# Editing a minibinder against holo-[acyl-carrier-protein] synthase

The target is holo-[acyl-carrier-protein] synthase from Sphingobacteriales.

Target sequence: MLSLIKEIANEKEFAIGNDVVHLPQFELSYQELFKRKVYTDKEMAYCEQFEPALLRYASTWAAKEAVYKAVKQLNPDPLAFKKIEILREKIGGKPIVNLPSNYDNLSVSLSLSHDGDYVWAVALVKENL

Starting binder sequence: GQERIERTFAIAMRLLQKAYNTPDPDEAYAIIQQALRELYSVVYETDEEKADMVWFVATYVFQKLPLTDDPRQLIREAIEEVDIILQ

This is the structural model for those sequences.
Amino acid sequence: MLSLIKEIANEKEFAIGNDVVHLPQFELSYQELFKRKVYTDKEMAYCEQFEPALLRYASTWAAKEAVYKAVKQLNPDPLAFKKIEILREKIGGKPIVNLPSNYDNLSVSLSLSHDGDYVWAVALVKENL
Amino acid sequence: GQERIERTFAIAMRLLQKAYNTPDPDEAYAIIQQALRELYSVVYETDEEKADMVWFVATYVFQKLPLTDDPRQLIREAIEEVDIILQ
Repeated sequence: MLSLIKEIANEKEFAIGNDVVHLPQFELSYQELFKRKVYTDKEMAYCEQFEPALLRYASTWAAKEAVYKAVKQLNPDPLAFKKIEILREKIGGKPIVNLPSNYDNLSVSLSLSHDGDYVWAVALVKENL
Repeated sequence: GQERIERTFAIAMRLLQKAYNTPDPDEAYAIIQQALRELYSVVYETDEEKADMVWFVATYVFQKLPLTDDPRQLIREAIEEVDIILQ
């Protein structure tokens, strides 16, 4: 009995994070200093391929927020948003999330959507034992 | 120096508590934004990454406050996040 209880208590944990970004409100905070503090060079290079770039910056921000919220439920250590790197290898493909190596025990799944003035992201973070 | 940093930090933490206890969301927002600006400036002197995280809390509140159904909860969550950042 006790051994089974300990096995159940050691089951893999997961967490869900989400975020909704309103484009007009995001644009008011979206400026050069924000971009430099939040986004990696690869993320900025991706976003700047689009006209307007604002939507891709907003969706990248929503993704970082969703991932952050999920990760913090499993690991409360400070995590800067620039270290949550959102890579998009192809249009229409699933985004890839890079985290620092001390998060190698986590798997991240990410989904992004937008409609009208809203962008939202949902992240599922699962602990790998 | 160190005395100025400690005094500014104490003032900022007092402002956060005041914001937490302020019923009117517009007043609480103004107070928390002032507190986070003070925290940013003093934390920046010792840990730029943590200061940036405090700044992002302020940015997040700014982005969400006009849209939320529960502004007091948003402000409470922001304060809790600052506590985590500053451990």

All structures and changes in binding here are computed predictions, not measurements.

## Step 1

Q: The starting design is the first reference. Its Lys64 forms a salt bridge with target Asp19 and a hydrogen bond to the backbone of target Val20. What does Lys64Trp do?

A: Predicted binding is far weaker, and the binder has no reliable position on the target. Tryptophan is bulky and uncharged, so it probably cannot replace lysine in this polar spot.

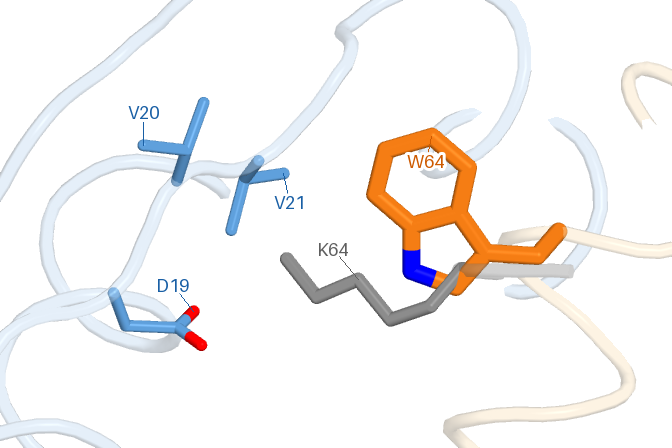
Lys64Trp is shown near target Asp19, Val20 and Val21, with the old side chain gray, the new one orange and target residues blue. Throughout, dashed lines are the polar contacts of just the one model drawn; only those that persist from model to model count as bonds in the text.

## Step 2

Q: Binder Trp55 lies against target Leu33, Phe34 and Lys37, while binder Pro66 and Leu67 touch target Gln25 and His22 respectively. How do Trp55Glu, Pro66Thr and Leu67Tyr fare together?

A: The variant ranks far lower, and its placement is uncertain. Putting a charge on a largely nonpolar patch is a plausible cause, though the three effects cannot be separated.

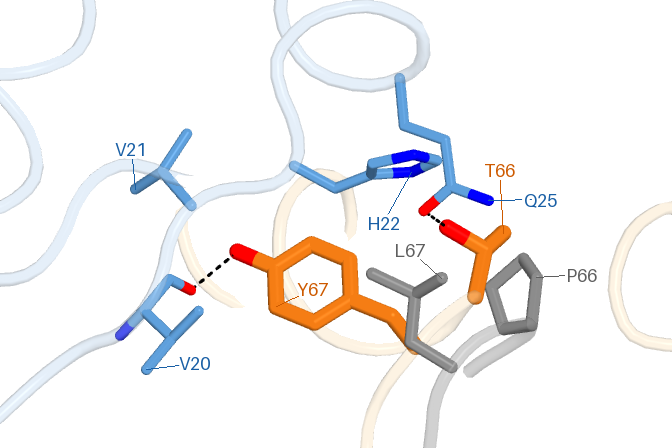
Leu67Tyr and Pro66Thr appear beside target Val20, Val21, His22 and Gln25.

## Step 3

Q: Binder Phe56 sits among target Phe34, Lys37, Val38, Trp61 and Phe81. Binder Tyr60 meets target Glu65 and Lys69, and binder Phe62 meets target Gln25, Leu28 and Ser29. What follows from Phe56Asp, Tyr60Glu and Phe62His?

A: The edits are predicted to weaken binding greatly, leaving no trustworthy complex. Three aromatic side chains become smaller and more polar, and burying aspartate in a hydrophobic pocket may be especially costly.

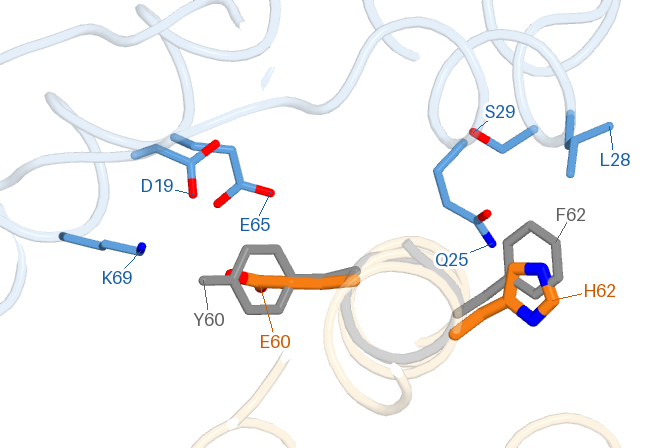
Phe62His and Tyr60Glu are overlaid on the reference pose near target Gln25, Leu28, Ser29, Glu65 and Lys69.

## Step 4

Q: Binder Glu49 touches target Ala80 and pairs with target Lys83. What if Glu49Asp comes with Lys64Ile and Leu67Met, at the positions facing target Asp19 and His22?

A: Predicted binding is much weaker, with no dependable docking. Two edits are conservative, so suspicion falls on the loss of binder Lys64, in line with step 1.

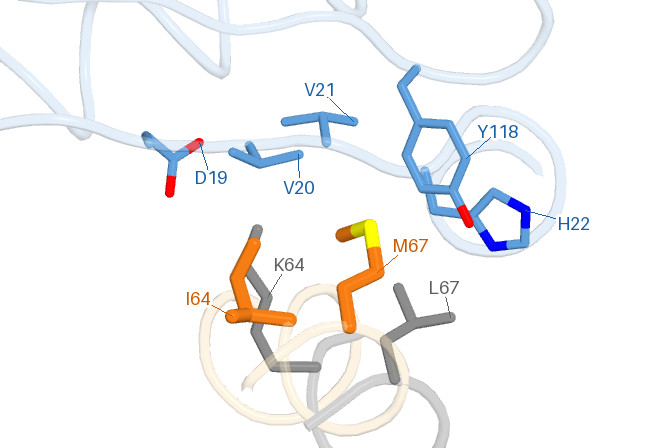
Leu67Met and Lys64Ile are drawn with target Asp19, Val20, Val21, His22 and Tyr118.

## Step 5

Q: What does Trp55Gln do alone, replacing the binder ring that covers target Leu33, Phe34 and Lys37?

A: It ranks far lower, and no clear binding arrangement emerges. Glutamine probably lacks the broad nonpolar face needed to cover these side chains, including the hydrocarbon stem of the lysine.

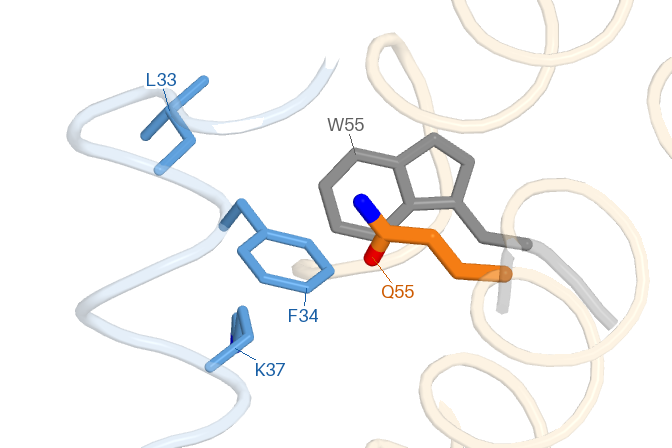
Trp55Gln is shown with target Leu33, Phe34 and Lys37.

## Step 6

Q: Glu81, on the binder's fourth helix, rests against target Tyr68 and hydrogen bonds to it. What is the effect of Glu81Ile?

A: The edit is predicted to weaken binding sharply, and the binder cannot be placed reliably. Isoleucine's side chain cannot hydrogen bond, which suggests that a polar contact here helps hold the starting design.

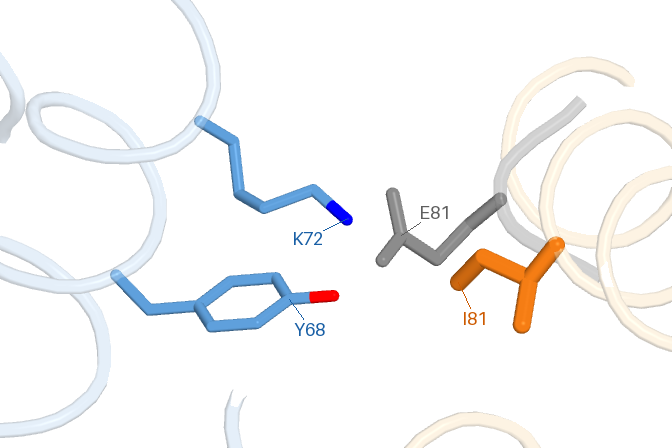
Glu81Ile is superimposed on the reference pose beside target Tyr68 and Lys72.

## Step 7

Q: On the binder's third helix, Glu49 and Asp52 form salt bridges with target Lys83 and Lys37 respectively, and Thr59 touches target Phe34. How do Glu49Ile, Asp52Trp and Thr59Pro fare?

A: This combination ranks far lower and yields no convincing complex. It removes two acidic partners of target lysines and puts proline inside a helix, either of which could be responsible.

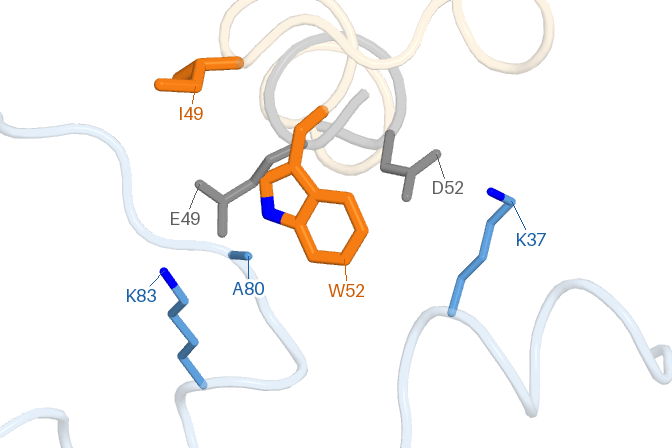
Asp52Trp and Glu49Ile are overlaid on the reference pose with target Lys37, Ala80 and Lys83.

## Step 8

Q: Binder Asp52 and Trp55 both contact target Lys37, and binder Lys64 pairs with target Asp19. What comes of Asp52Gln, Trp55Glu and Lys64Arg?

A: Predicted binding is far weaker, with the binder's position unresolved. Losing the tryptophan may be enough, as in step 5, so this says little about whether arginine can stand in for lysine.

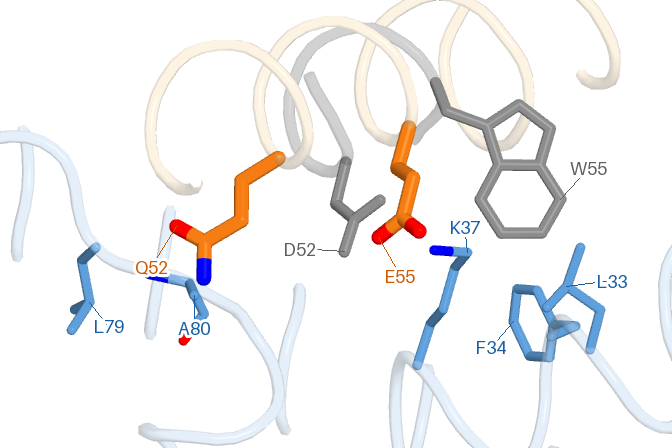
Trp55Glu and Asp52Gln are set on the reference pose near target Leu33, Phe34 and Lys37.

## Step 9

Q: Val57, on the binder's third helix, makes no lasting contact with the target. What does Val57Arg do?

A: It is predicted to strengthen binding greatly, and this variant becomes the reference. Binder Arg57 forms a salt bridge with target Glu65, probably because its long, positive side chain spans a gap that valine cannot.

The binder's second helix also gains contacts: Tyr29 hydrogen bonds to target Gln25, and Tyr40 and Val43 settle against target Leu33. Binder Phe62 loses its contact with target Ser29.

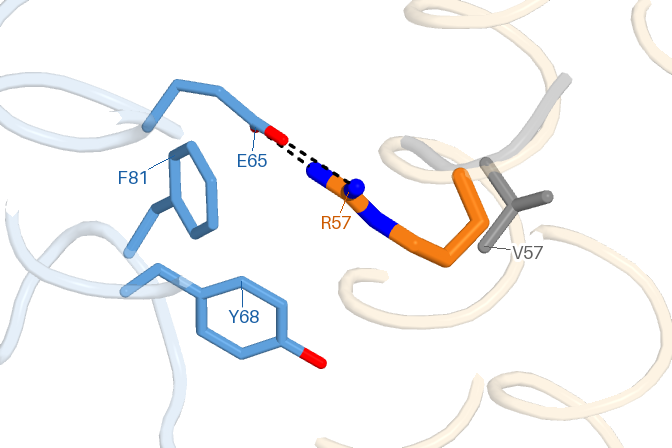
Val57Arg appears with target Glu65, Tyr68 and Phe81.

## Step 10

Q: Binder Phe56 now nestles among target Lys37, Val38, Trp61 and Phe81. How does Phe56Leu compare?

A: It ranks far lower. Leucine touches the same residues plus target Phe34, so the local contacts do not explain the drop. The second-helix contacts gained in step 9 disappear, although others form, including a hydrogen bond from binder Tyr40 to target Lys37. The binder may sit differently in this variant.

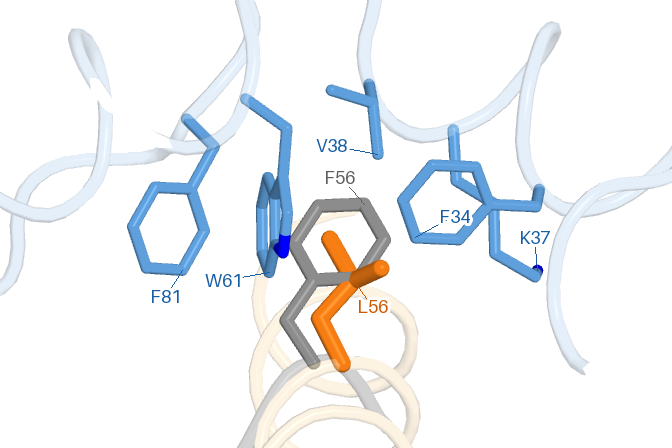
Phe56Leu is shown among target Phe34, Lys37, Val38, Trp61 and Phe81.

## Step 11

Q: Thr46, in a binder loop, has a backbone hydrogen bond with target Lys37. Binder Arg57 pairs with target Glu65, and binder Tyr60 hydrogen bonds to target Asp19 and Lys69. What about Thr46Arg, Arg57Pro and Tyr60Glu?

A: Predicted binding is much weaker, and the modelled complex is unreliable. Proline removes the salt bridge and may distort the helix, while the new glutamate could be repelled by target Asp19 and Glu65.

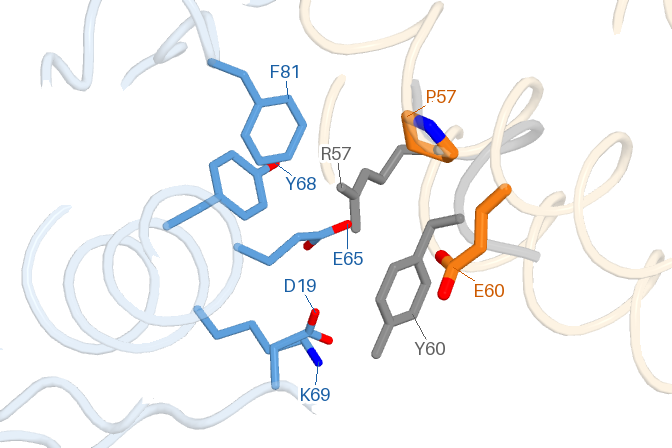
Tyr60Glu and Arg57Pro are drawn with target Asp19, Glu65, Tyr68, Lys69 and Phe81.

## Step 12

Q: Binder Glu48 lies in a loop without a regular target partner, binder Phe56 occupies the hydrophobic pocket, and binder Glu81 now only leans on target Tyr68. What do Glu48Asp, Phe56Leu and Glu81Asp do together?

A: The variant ranks higher and becomes the reference, carrying all three edits alongside Val57Arg. Binder Asp81 still touches target Tyr68, and adds a hydrogen bond to it and a salt bridge with target Lys72. Binder Leu56 contacts target Phe34, Val38, Trp61 and Phe81, while binder Asp48 has no lasting partner.

Since Phe56Leu alone ranks far lower, one or both aspartates apparently compensate. The contacts point to position 81, but no variant isolates that edit.

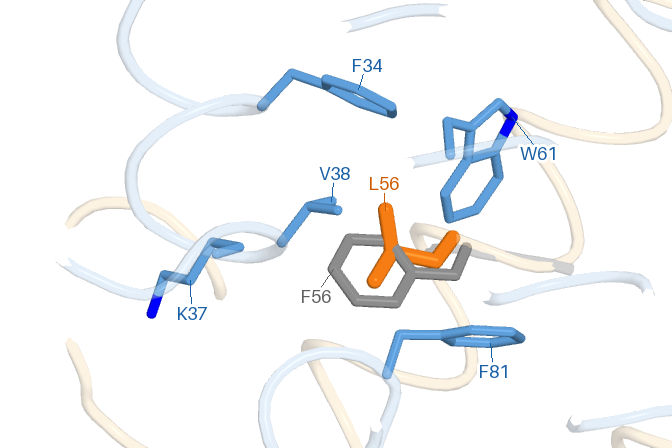
Phe56Leu, one of this step's edits, appears with target Phe34, Lys37, Val38, Trp61 and Phe81.

## Step 13

Q: Binder Tyr29 hydrogen bonds to target Gln25, binder Trp55 covers the patch around target Leu33, and binder Leu67 touches target His22. How do Tyr29Leu, Trp55Leu and Leu67His fare?

A: Predicted binding is weaker. Binder His67 adds a hydrogen bond to target His22, but neither new leucine keeps hold of the target. Binder Val43, Tyr44 and Thr46 also lose backbone hydrogen bonds with target Arg36 and Lys37. These losses probably outweigh the gains.

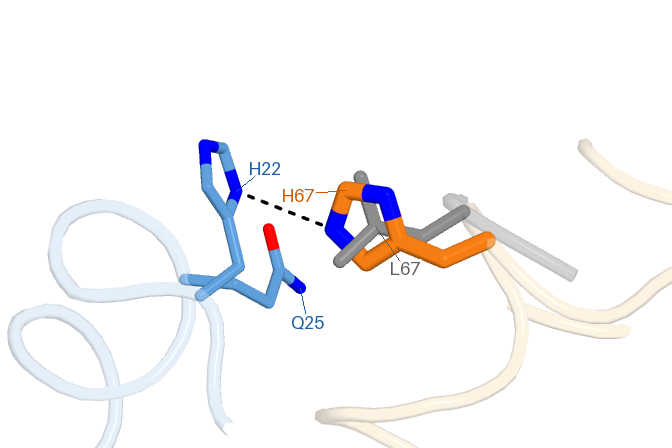
Leu67His is shown beside target His22 and Gln25.

## Step 14

Q: What does Leu67Val do alone, shortening the binder side chain that rests on target His22?

A: Predicted binding is about the same, and the reference keeps leucine. Valine still reaches target His22, and binder Gln63 picks up a contact with target Phe26. A smaller nonpolar side chain seems sufficient here.

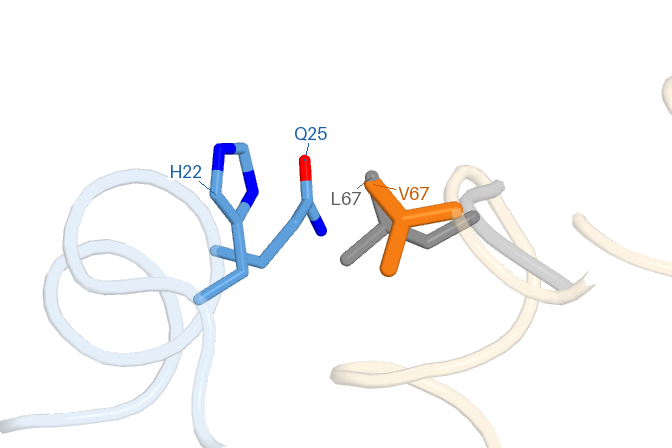
Leu67Val is drawn next to target His22 and Gln25.

## Step 15

Q: Binder Trp55 still spans target Leu33, Phe34 and Lys37. What is the effect of Trp55Lys?

A: The edit is predicted to weaken binding greatly. The new lysine only grazes target Leu33 and Lys37, and binder Val43 and Tyr44 lose their backbone hydrogen bonds with the target. As those bonds also vanish in step 13, the large ring may both cover the patch and steady the neighboring contacts.

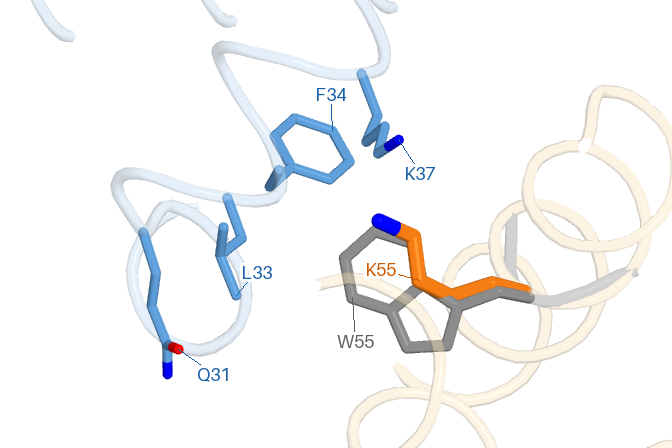
Trp55Lys appears with target Gln31, Leu33, Phe34 and Lys37.

## Step 16

Q: Ile85, on the binder's fourth helix, brushes target Tyr68 and Pro78. How does Ile85Thr compare?

A: It ranks about level and is not carried forward. Threonine lightly touches target Pro78. Binder Met53 trades target Pro78 and Leu79 for Phe81, and binder Glu49 leaves target Ala80. Position 85 is probably too peripheral to matter much.

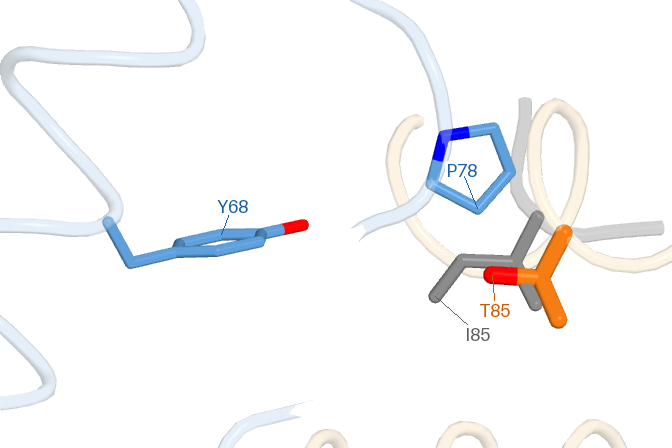
Ile85Thr is shown near target Tyr68 and Pro78.

## Step 17

Q: Binder Glu49 lies against target Ala80 and forms a salt bridge with target Lys83. What does Glu49Met do?

A: Predicted binding is essentially unchanged, so the reference stands. Methionine keeps the contact with target Ala80 but gives up the salt bridge. That pairing may be worth little, as is common where water competes for the charges.

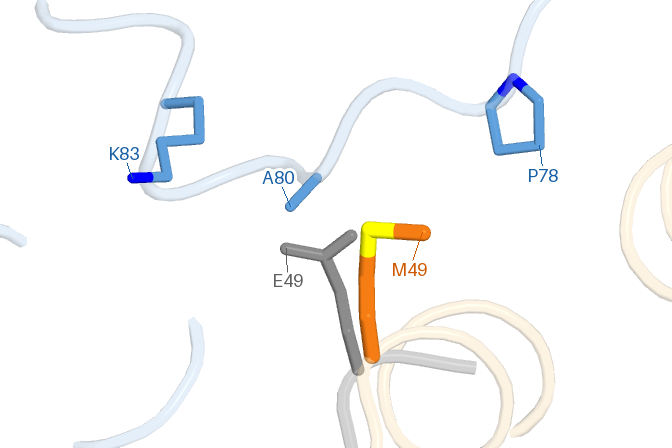
Glu49Met is drawn with target Pro78, Ala80 and Lys83.

## Step 18

Q: Binder Phe62 contacts target Gln25, Leu28 and Ser29. Binder Lys64 engages target Asp19 and Val20, and binder Asp81 engages target Tyr68 and Lys72. What follows from Phe62Ile, Lys64Thr and Asp81Thr?

A: The variant ranks lower. Binder Ile62 only skims target Gln25, and binder Thr64 has no persistent partner. Binder Thr81 still touches target Tyr68, but without the hydrogen bond or the salt bridge to target Lys72. Lost charge pairs and reduced packing probably share the cost.

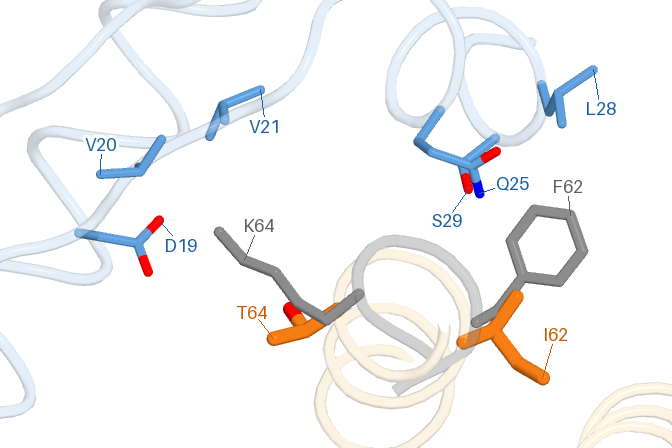
Phe62Ile and Lys64Thr appear with target Asp19, Val20, Gln25, Leu28 and Ser29.

## The final design

The best design overall is the reference from step 12. It carries Glu48Asp, Phe56Leu, Val57Arg and Glu81Asp, its modelled interface is confident, and its predicted binding is far stronger than the starting design's.

Final binder sequence: GQERIERTFAIAMRLLQKAYNTPDPDEAYAIIQQALRELYSVVYETDDEKADMVWLRATYVFQKLPLTDDPRQLIREAIEDVDIILQ

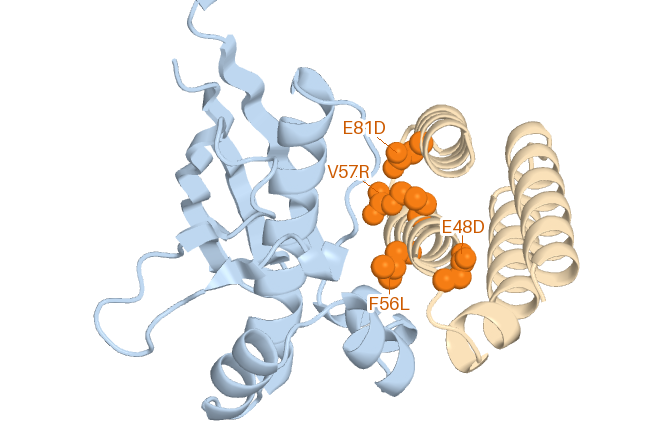
The whole final complex shows the target in pale blue and the binder in pale orange, with side chains that differ from the start as orange spheres.

## What this target wants from a binder

The predictions favor a helix that combines hydrophobic packing with well-placed charges. Single edits make the clearest case for tryptophan at binder position 55, over target Leu33, Phe34 and Lys37; arginine at 57, paired with target Glu65; and lysine at 64, paired with target Asp19. An acidic side chain is favored at binder position 81, where aspartate engages target Tyr68 and Lys72.

Binder position 56 faces a pocket suited to a nonpolar side chain, but the choice depends on context: leucine ranks higher only in company with Glu48Asp and Glu81Asp. Binder Asp52, Tyr60 and Phe62 look worth keeping, though they change only in combined edits. There is more freedom at binder positions 49, 67 and 85, where methionine, valine and threonine respectively leave predicted binding about level.

The predictions argue against shrinking binder Trp55 or removing the charges at binder positions 64 and 81. Less directly, they also discourage proline in the third helix and acidic side chains facing the hydrophobic pocket or target Asp19 and Glu65.